User: The target is a bacterial PqqD family protein: MKPVIDLNAVCEKSPDVIAREIEDEILIVPLVAGIGDADDELYTLNETGQAIWQALDGRRTLNEVAALLAEEFDAPLDEVNTDVLGFTVELTGRGILVAKS

The starting nanobody, numbered sequentially like the target, is: EVQLLESGGGEVQPGGSLRLSCAASGFTFSRSDMSWYRQAPGKQREWVSTISIWGSTKYAESVKGRFTISRDNAKNTLYLQMSSLRAEDTAVYYCARSIIFVRPVADDDDNFVWGQGTLVTVKP

Backbone model:
Amino acid sequence: MKPVIDLNAVCEKSPDVIAREIEDEILIVPLVAGIGDADDELYTLNETGQAIWQALDGRRTLNEVAALLAEEFDAPLDEVNTDVLGFTVELTGRGILVAKS
Amino acid sequence: EVQLLESGGGEVQPGGSLRLSCAASGFTFSRSDMSWYRQAPGKQREWVSTISIWGSTKYAESVKGRFTISRDNAKNTLYLQMSSLRAEDTAVYYCARSIIFVRPVADDDDNFVWGQGTLVTVKP
């Protein structure tokens, strides 16, 4: 039975990746096989993805993360909830994020 | 079909201003990060500015304080307001869209859609 990721989840950055910020870009480097879609691939985030990544601290729930981002960017909360959830599901599926219980 | 159509280029004196527009169609504009790039004769295309789906903005150091990126999601239009123009700003300006949150670095060209460009000439 797979856990469902919803807005009450807490997610953290995988200990099996290194993330580096270089000149306003985030470069994600998998350290082990099985992360991402193919071995030896590096990943980057678009501007929206970078903002979500930087707000994930392993302590806030996804709805708390979305509320902070919606306030910061004056964006509709329901749209930010959808974006944060979609981002988290995608990166968890690639092993770049992990869900905490 | 995704289309990006730049306009608003032209000749201008140093210190002058221009506003570029990029009309977008064939995708959900409000759900895309959008960027401006430029390419001067004999040089590689360089990044100018980006605006996120939530409206946050970033600028290349060479244009910071002089250029303002904006978007109008109701009109599916991206803008670049350029002021205090200099000779080194002469280039073809391109609108670009990024479609995903996360991508492999090796696939950069496949994840951007580009317009045809609009020429900006700042007289010497």

Advisor: All structures and binding outcomes here are computed; none is measured.

User: Round 1 makes the binder mutations Ile53→Lys + Arg103→Ala. What happens?

Advisor: Predicted binding is stronger, so this variant becomes the reference, the best design so far and the basis for further mutations. In CDR2, Lys53 keeps isoleucine's contact with target Thr48 and adds a salt bridge to target Asp83. In CDR3, Ala103 gives up arginine's packing against target Thr44 but retains the backbone hydrogen bond. Either mutation could be responsible.

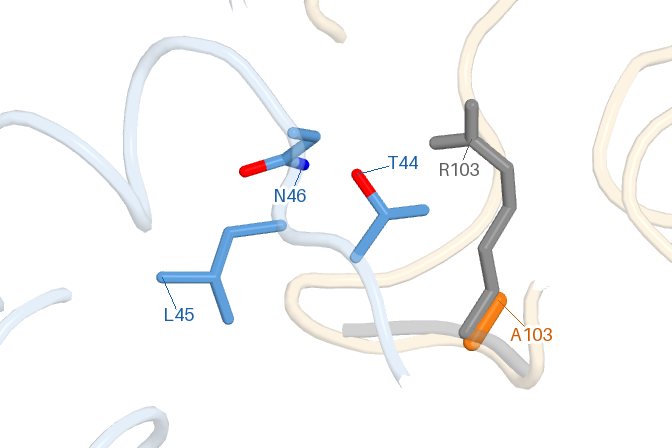
Arg103→Ala beside target Thr44, Leu45 and Asn46, with the old side chain gray, the new one orange and target residues blue. Dashes in these pictures mark polar contacts in a single prediction; only those that persist from model to model count as bonds in the text.

User: What does Ile100→Leu do in round 2?

Advisor: Predicted binding is improved, and Leu100 joins the reference. Both versions of this CDR3 residue hydrogen-bond to target Asn46 through their backbone, so the contacts do not explain the gain.

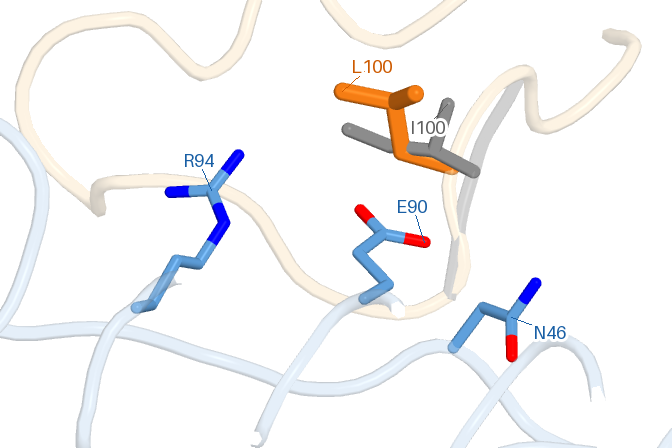
Ile100→Leu near target Asn46, Glu90 and Arg94.

User: And round 3, Ser52→His + Val102→Trp?

Advisor: Predicted binding is weaker, so the reference stays. In CDR2, Ser52 rests against target Glu47, which histidine only grazes. In CDR3, Trp102 keeps most of valine's partners and hydrogen-bonds to target Glu90, but trades target Leu45 for Phe87. Binder Arg31 also loses its salt bridge to target Asp83. The larger side chains may shift the fit.

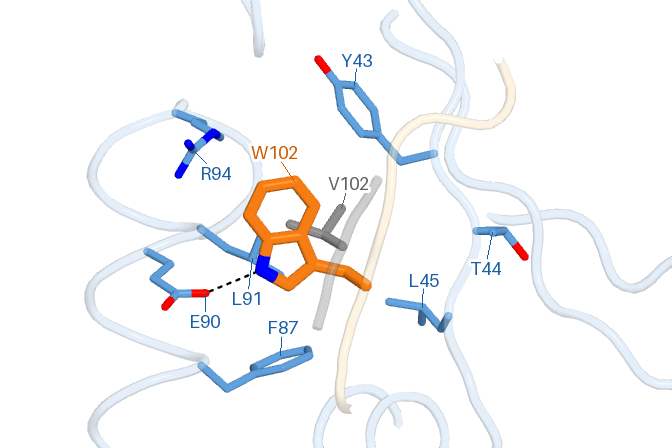
Val102→Trp among target Tyr43, Leu45, Phe87, Glu90, Leu91 and Arg94.

User: How does Phe101→Tyr + Val102→Asn fare in round 4?

Advisor: The pair is predicted to be severely damaging and is dropped. In the reference, Phe101 lies against target Thr48, Asp83, Gly86 and Phe87, while Val102 meets a largely hydrophobic patch including target Tyr43, Leu45 and Leu91. The variant cannot be placed reliably, so its contacts are unknown. Burying polar groups here is plausibly costly.

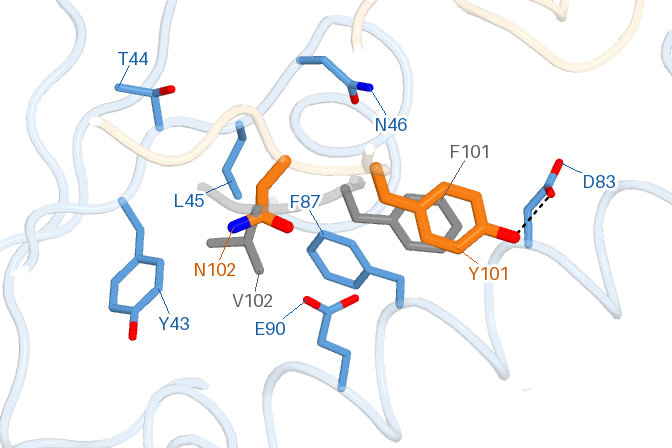
Phe101→Tyr + Val102→Asn with target Tyr43, Leu45, Asn46, Asp83 and Phe87.

User: Round 5 is Lys53→Val. What is the result?

Advisor: Predicted binding is reduced, and lysine is kept. Val53 makes a backbone hydrogen bond to target Thr48 but loses lysine's packing and its salt bridge to target Asp83. This suggests that a long, positive side chain suits this acidic spot.

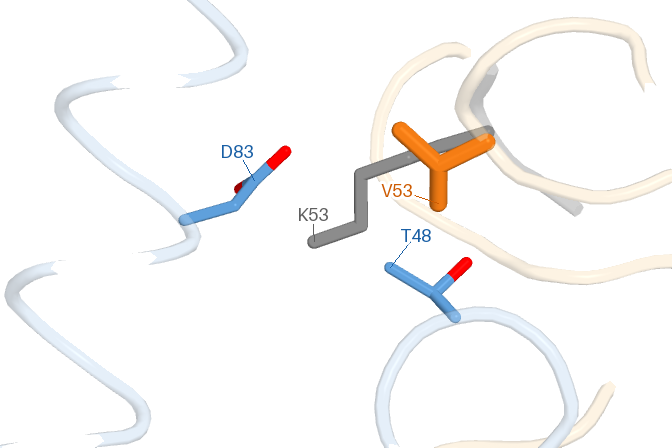
Lys53→Val beside target Thr48 and Asp83.

User: What about Ser52→Asp + Trp54→Phe in round 6?

Advisor: Predicted binding is far weaker, and neither mutation is kept. Trp54 in CDR2 spans target Thr48, Ile52, Leu69, Phe73, Ala75 and Val80 and hydrogen-bonds to Asp83. No dependable binding arrangement emerges for the variant. Phenylalanine lacks tryptophan's size and hydrogen-bond donor, and aspartate might repel target Glu47, but both explanations are inferences.

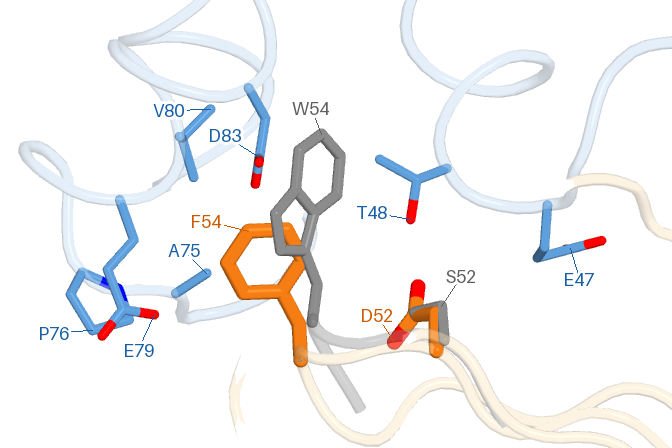
Ser52→Asp + Trp54→Phe overlaid on the earlier design's pose, near target Glu47, Thr48, Val80 and Asp83.

User: Round 7 tries Trp54→Tyr + Val105→Ala. How does it compare?

Advisor: Predicted binding is reduced, leaving the reference in place. Tyr54 still hydrogen-bonds to target Asp83 but no longer reaches target Ile52, Leu69 or Ala75. In CDR3, Ala105 keeps its backbone bond to target Leu42 but loses contact with Tyr43. Both side chains shrink, so thinner hydrophobic packing is a likely cause.

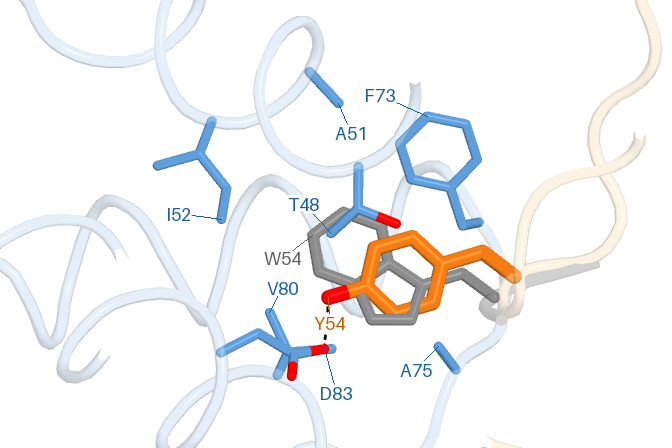
Trp54→Tyr among target Thr48, Ile52, Phe73, Val80 and Asp83.

User: What follows from Asp108→Val in round 8?

Advisor: This mutation is predicted to be advantageous and enters the reference. Asp108 in CDR3 has no persistent target contact, and valine only brushes target Thr44. However, binder Leu100 and Phe101 gain contacts with target Glu90. The benefit may be indirect, through loop shape or less negative charge near an acidic target surface.

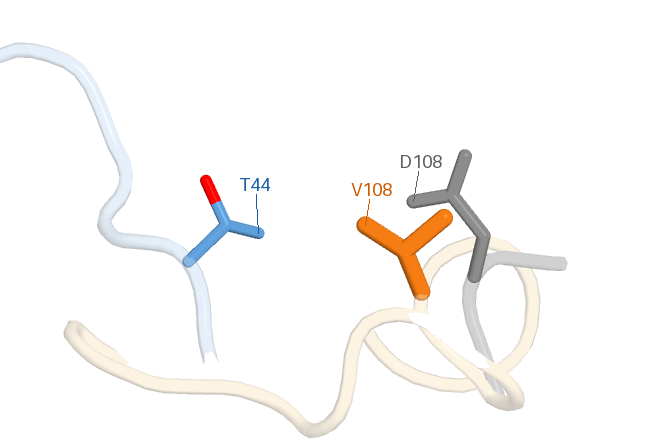
Asp108→Val near target Thr44.

User: And Trp54→Phe + Phe101→Asp in round 9?

Advisor: Predicted binding is weaker, so both are set aside. Phe54 stays on the same patch but loses target Leu69, Ala75 and the hydrogen bond to Asp83. Asp101 keeps the backbone bond to target Asn46, yet loses packing against target Gly86, Phe87 and Glu90 and brings negative charge close to Asp83. Lost packing and repulsion may both contribute.

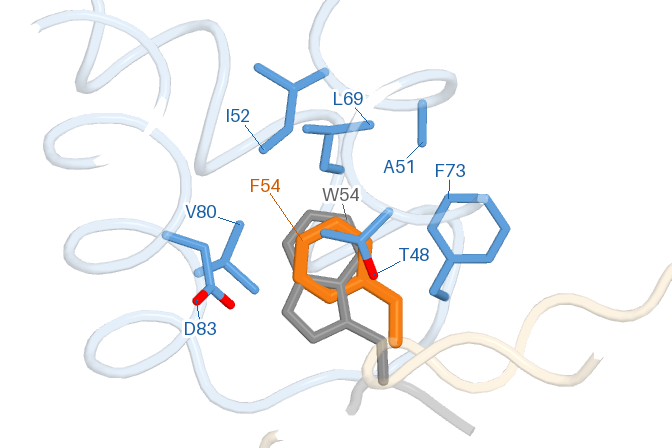
Trp54→Phe among target Ile52, Leu69, Phe73, Val80 and Asp83.

User: Round 10 is Ser52→Glu. What does that do?

Advisor: Predicted binding is sharply reduced, and serine stays. Both residues only skim target Glu47 and Thr48, with glutamate also grazing Phe73. Binder Ser98 and Leu100 lose hydrogen bonds to target Asn46, while binder Ile99 gains one. Crowding or repulsion from Glu47 is possible, though such light contacts leave the cause unclear.

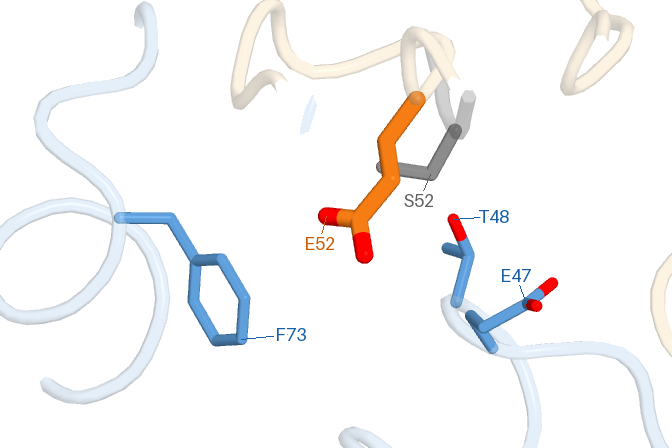
Ser52→Glu beside target Glu47, Thr48 and Phe73.

User: How about Ala103→Leu in round 11?

Advisor: It is predicted to be highly damaging, so alanine remains. Leucine preserves the backbone bond to target Thr44 and adds packing there, but binder Arg31, Ser98 and Leu100 lose contacts elsewhere. Together with round 1, this suggests that a small residue here lets the loop sit better.

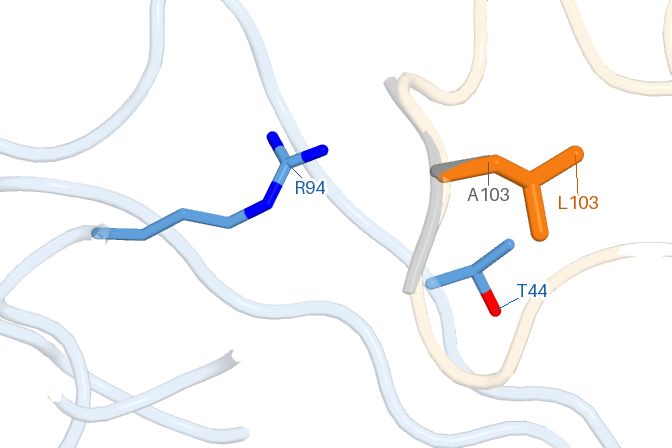
Ala103→Leu near target Thr44 and Arg94.

User: What is the outcome of Phe101→Ile in round 12?

Advisor: Predicted binding is much weaker, and the reference holds. Isoleucine keeps the backbone bond to target Asn46 and contact with Phe87, but loses target Thr48, Asp83, Gly86 and Glu90. A short, branched side chain apparently cannot span these helices as the aromatic ring does.

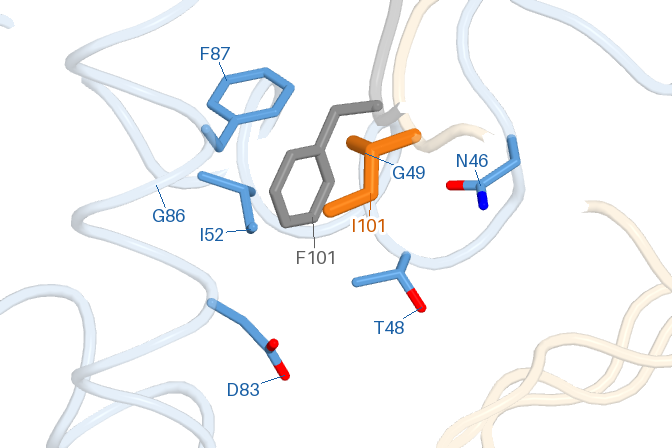
Phe101→Ile among target Asn46, Thr48, Asp83, Gly86 and Phe87.

User: Round 13 makes Arg31→Gly. What happens?

Advisor: Predicted binding is greatly reduced, so arginine is retained. From CDR1, Arg31 forms salt bridges with target Glu79 and Asp83, whereas glycine makes no lasting contact. Binder Leu100 and Phe101 also lose contacts with target Glu90. Arginine's charge and reach probably help anchor the binder on this acidic helix.

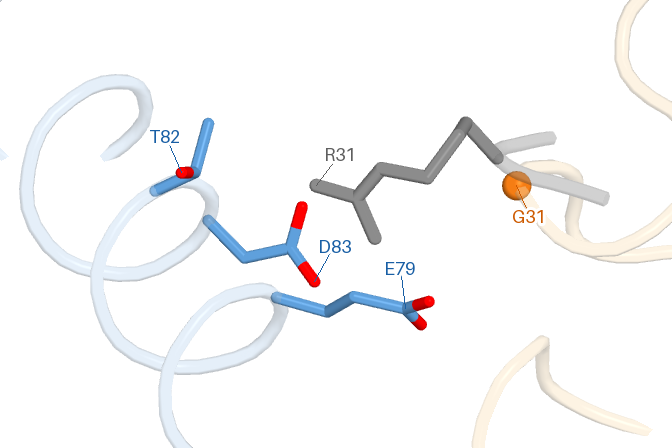
Arg31→Gly beside target Glu79, Thr82 and Asp83.

User: And Val102→Gln in round 14?

Advisor: Predicted binding is far weaker, and valine stays. Val102 nestles among target Tyr43, Leu45, Glu90, Leu91 and Arg94, while glutamine merely brushes target Asn46. Binder Leu100 and Phe101 lose their backbone bonds to Asn46 too. A longer, polar side chain seems poorly suited to this largely hydrophobic pocket.

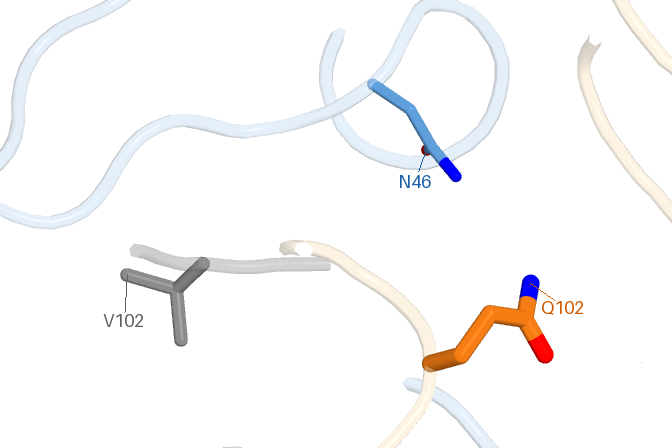
Val102→Gln near target Asn46, with the old binder overlaid on the new pose.

User: Round 15 combines Ser52→Ala + Leu100→Ile. How does it fare?

Advisor: The combination is predicted to be very damaging and is not kept. Ala52 sits more closely against target Glu47 than serine does. Ile100 loses leucine's backbone bond to target Asn46 and its contact with Glu90. The direction agrees with round 2, but alanine's share cannot be separated.

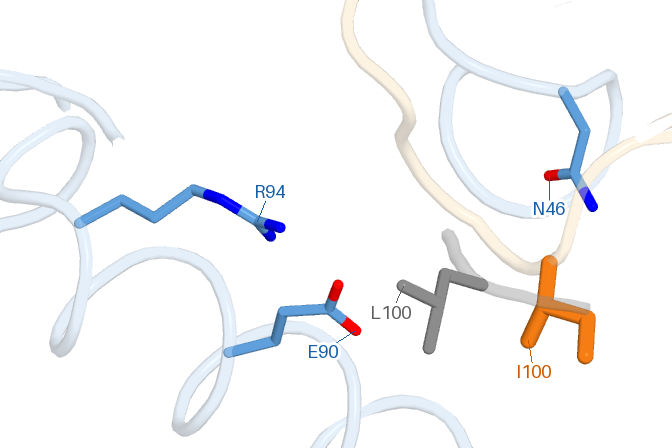
Leu100→Ile near target Asn46, Glu90 and Arg94.

User: What does Ser52→Arg give in round 16?

Advisor: Much weaker predicted binding, so serine remains. Arginine turns a glancing contact with target Glu47 into a salt bridge and a hydrogen bond, while binder Val102 loses packing against target Glu90. These contacts hardly explain so large a drop. Since glutamate also fares poorly, size may matter more than charge here.

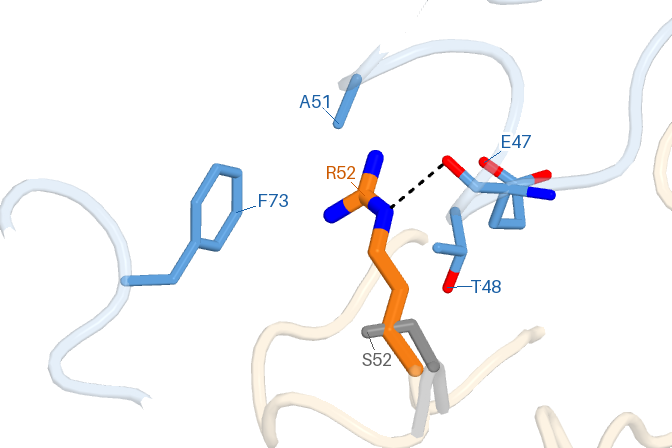
Ser52→Arg beside target Glu47, Thr48, Ala51 and Phe73.

User: How does Pro104→Leu + Val105→Ile do in round 17?

Advisor: Predicted binding is steeply reduced, and the pair is dropped. Leu104 touches target Glu41 and Tyr43 as proline does, and Ile105 keeps valine's contacts while adding target Leu27. Elsewhere, binder Leu100 and Phe101 lose interactions with target Glu90. Losing proline's rigidity or adding bulk may unsettle CDR3.

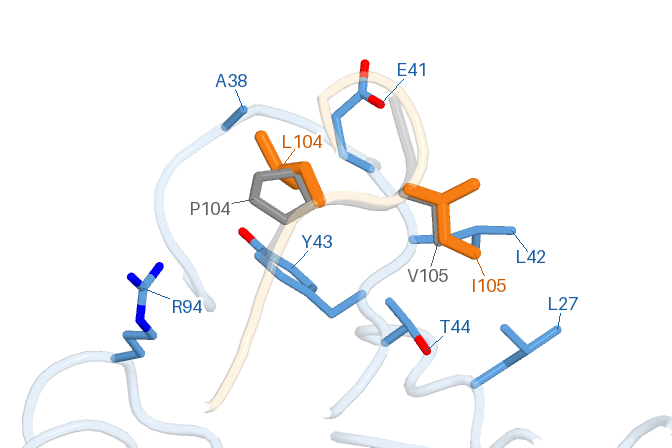
Pro104→Leu + Val105→Ile with target Leu27, Glu41, Leu42, Tyr43 and Thr44.

User: What about Ser98→Asp + Leu100→Asn in round 18?

Advisor: Predicted binding is stronger, and both join the reference. Ser98 and Leu100 hydrogen-bond to target Asn46, which their CDR3 replacements touch only lightly. Meanwhile, binder Asp33 gains a hydrogen bond to Asn46 and binder Ile99 settles against target Thr44, though binder Arg31 and Phe101 lose some contacts. This mixed exchange does not clearly explain the gain or single out either mutation.

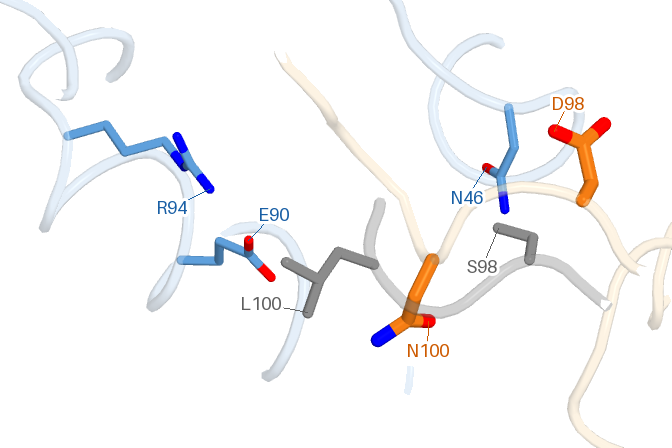
Ser98→Asp + Leu100→Asn near target Asn46, Glu90 and Arg94.

User: Which design ranks highest overall?

Advisor: The round 18 variant, whose predicted binding is far stronger than the starting design's and whose interface is confidently modelled. It carries Ile53→Lys + Ser98→Asp + Ile100→Asn + Arg103→Ala + Asp108→Val.

Its sequence is: EVQLLESGGGEVQPGGSLRLSCAASGFTFSRSDMSWYRQAPGKQREWVSTISKWGSTKYAESVKGRFTISRDNAKNTLYLQMSSLRAEDTAVYYCARDINFVAPVADVDDNFVWGQGTLVTVKP

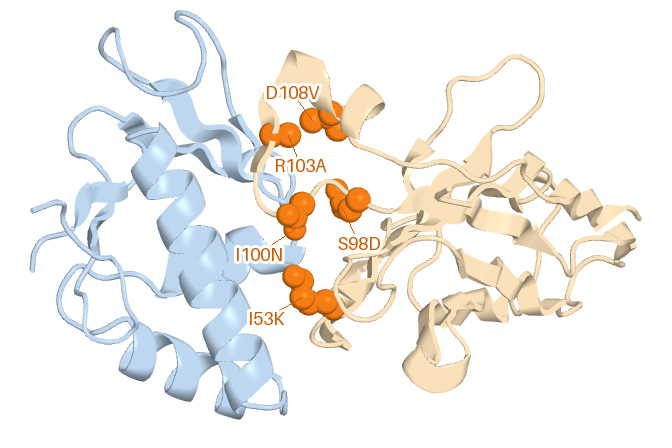
The whole final complex, with the target pale blue, the binder pale orange and side chains that differ from the start as orange spheres.

User: What does this target want from a binder?

Advisor: The predictions favor positive side chains at binder positions 31 and 53, facing the target's acidic helix around Asp83. They also favor aromatic anchors against the target's helices: tryptophan at 54, for broad packing plus a hydrogen bond, and phenylalanine at 101. Compact, hydrophobic Val102 suits the pocket by target Tyr43, Leu45 and Leu91.

CDR3 pairs its backbone with target Leu42, Thr44 and Asn46, and does best with small Ala103, Pro104 and Val105. Valine is preferred to aspartate at binder position 108, while Asp98 and Asn100 are supported only as a pair.

The predictions argue against large replacements for binder Ser52, polar residues at 102, bulk at 103 and shrinking either aromatic anchor. Added local contacts can accompany weaker predicted binding, so each mutation needs judging across the whole interface.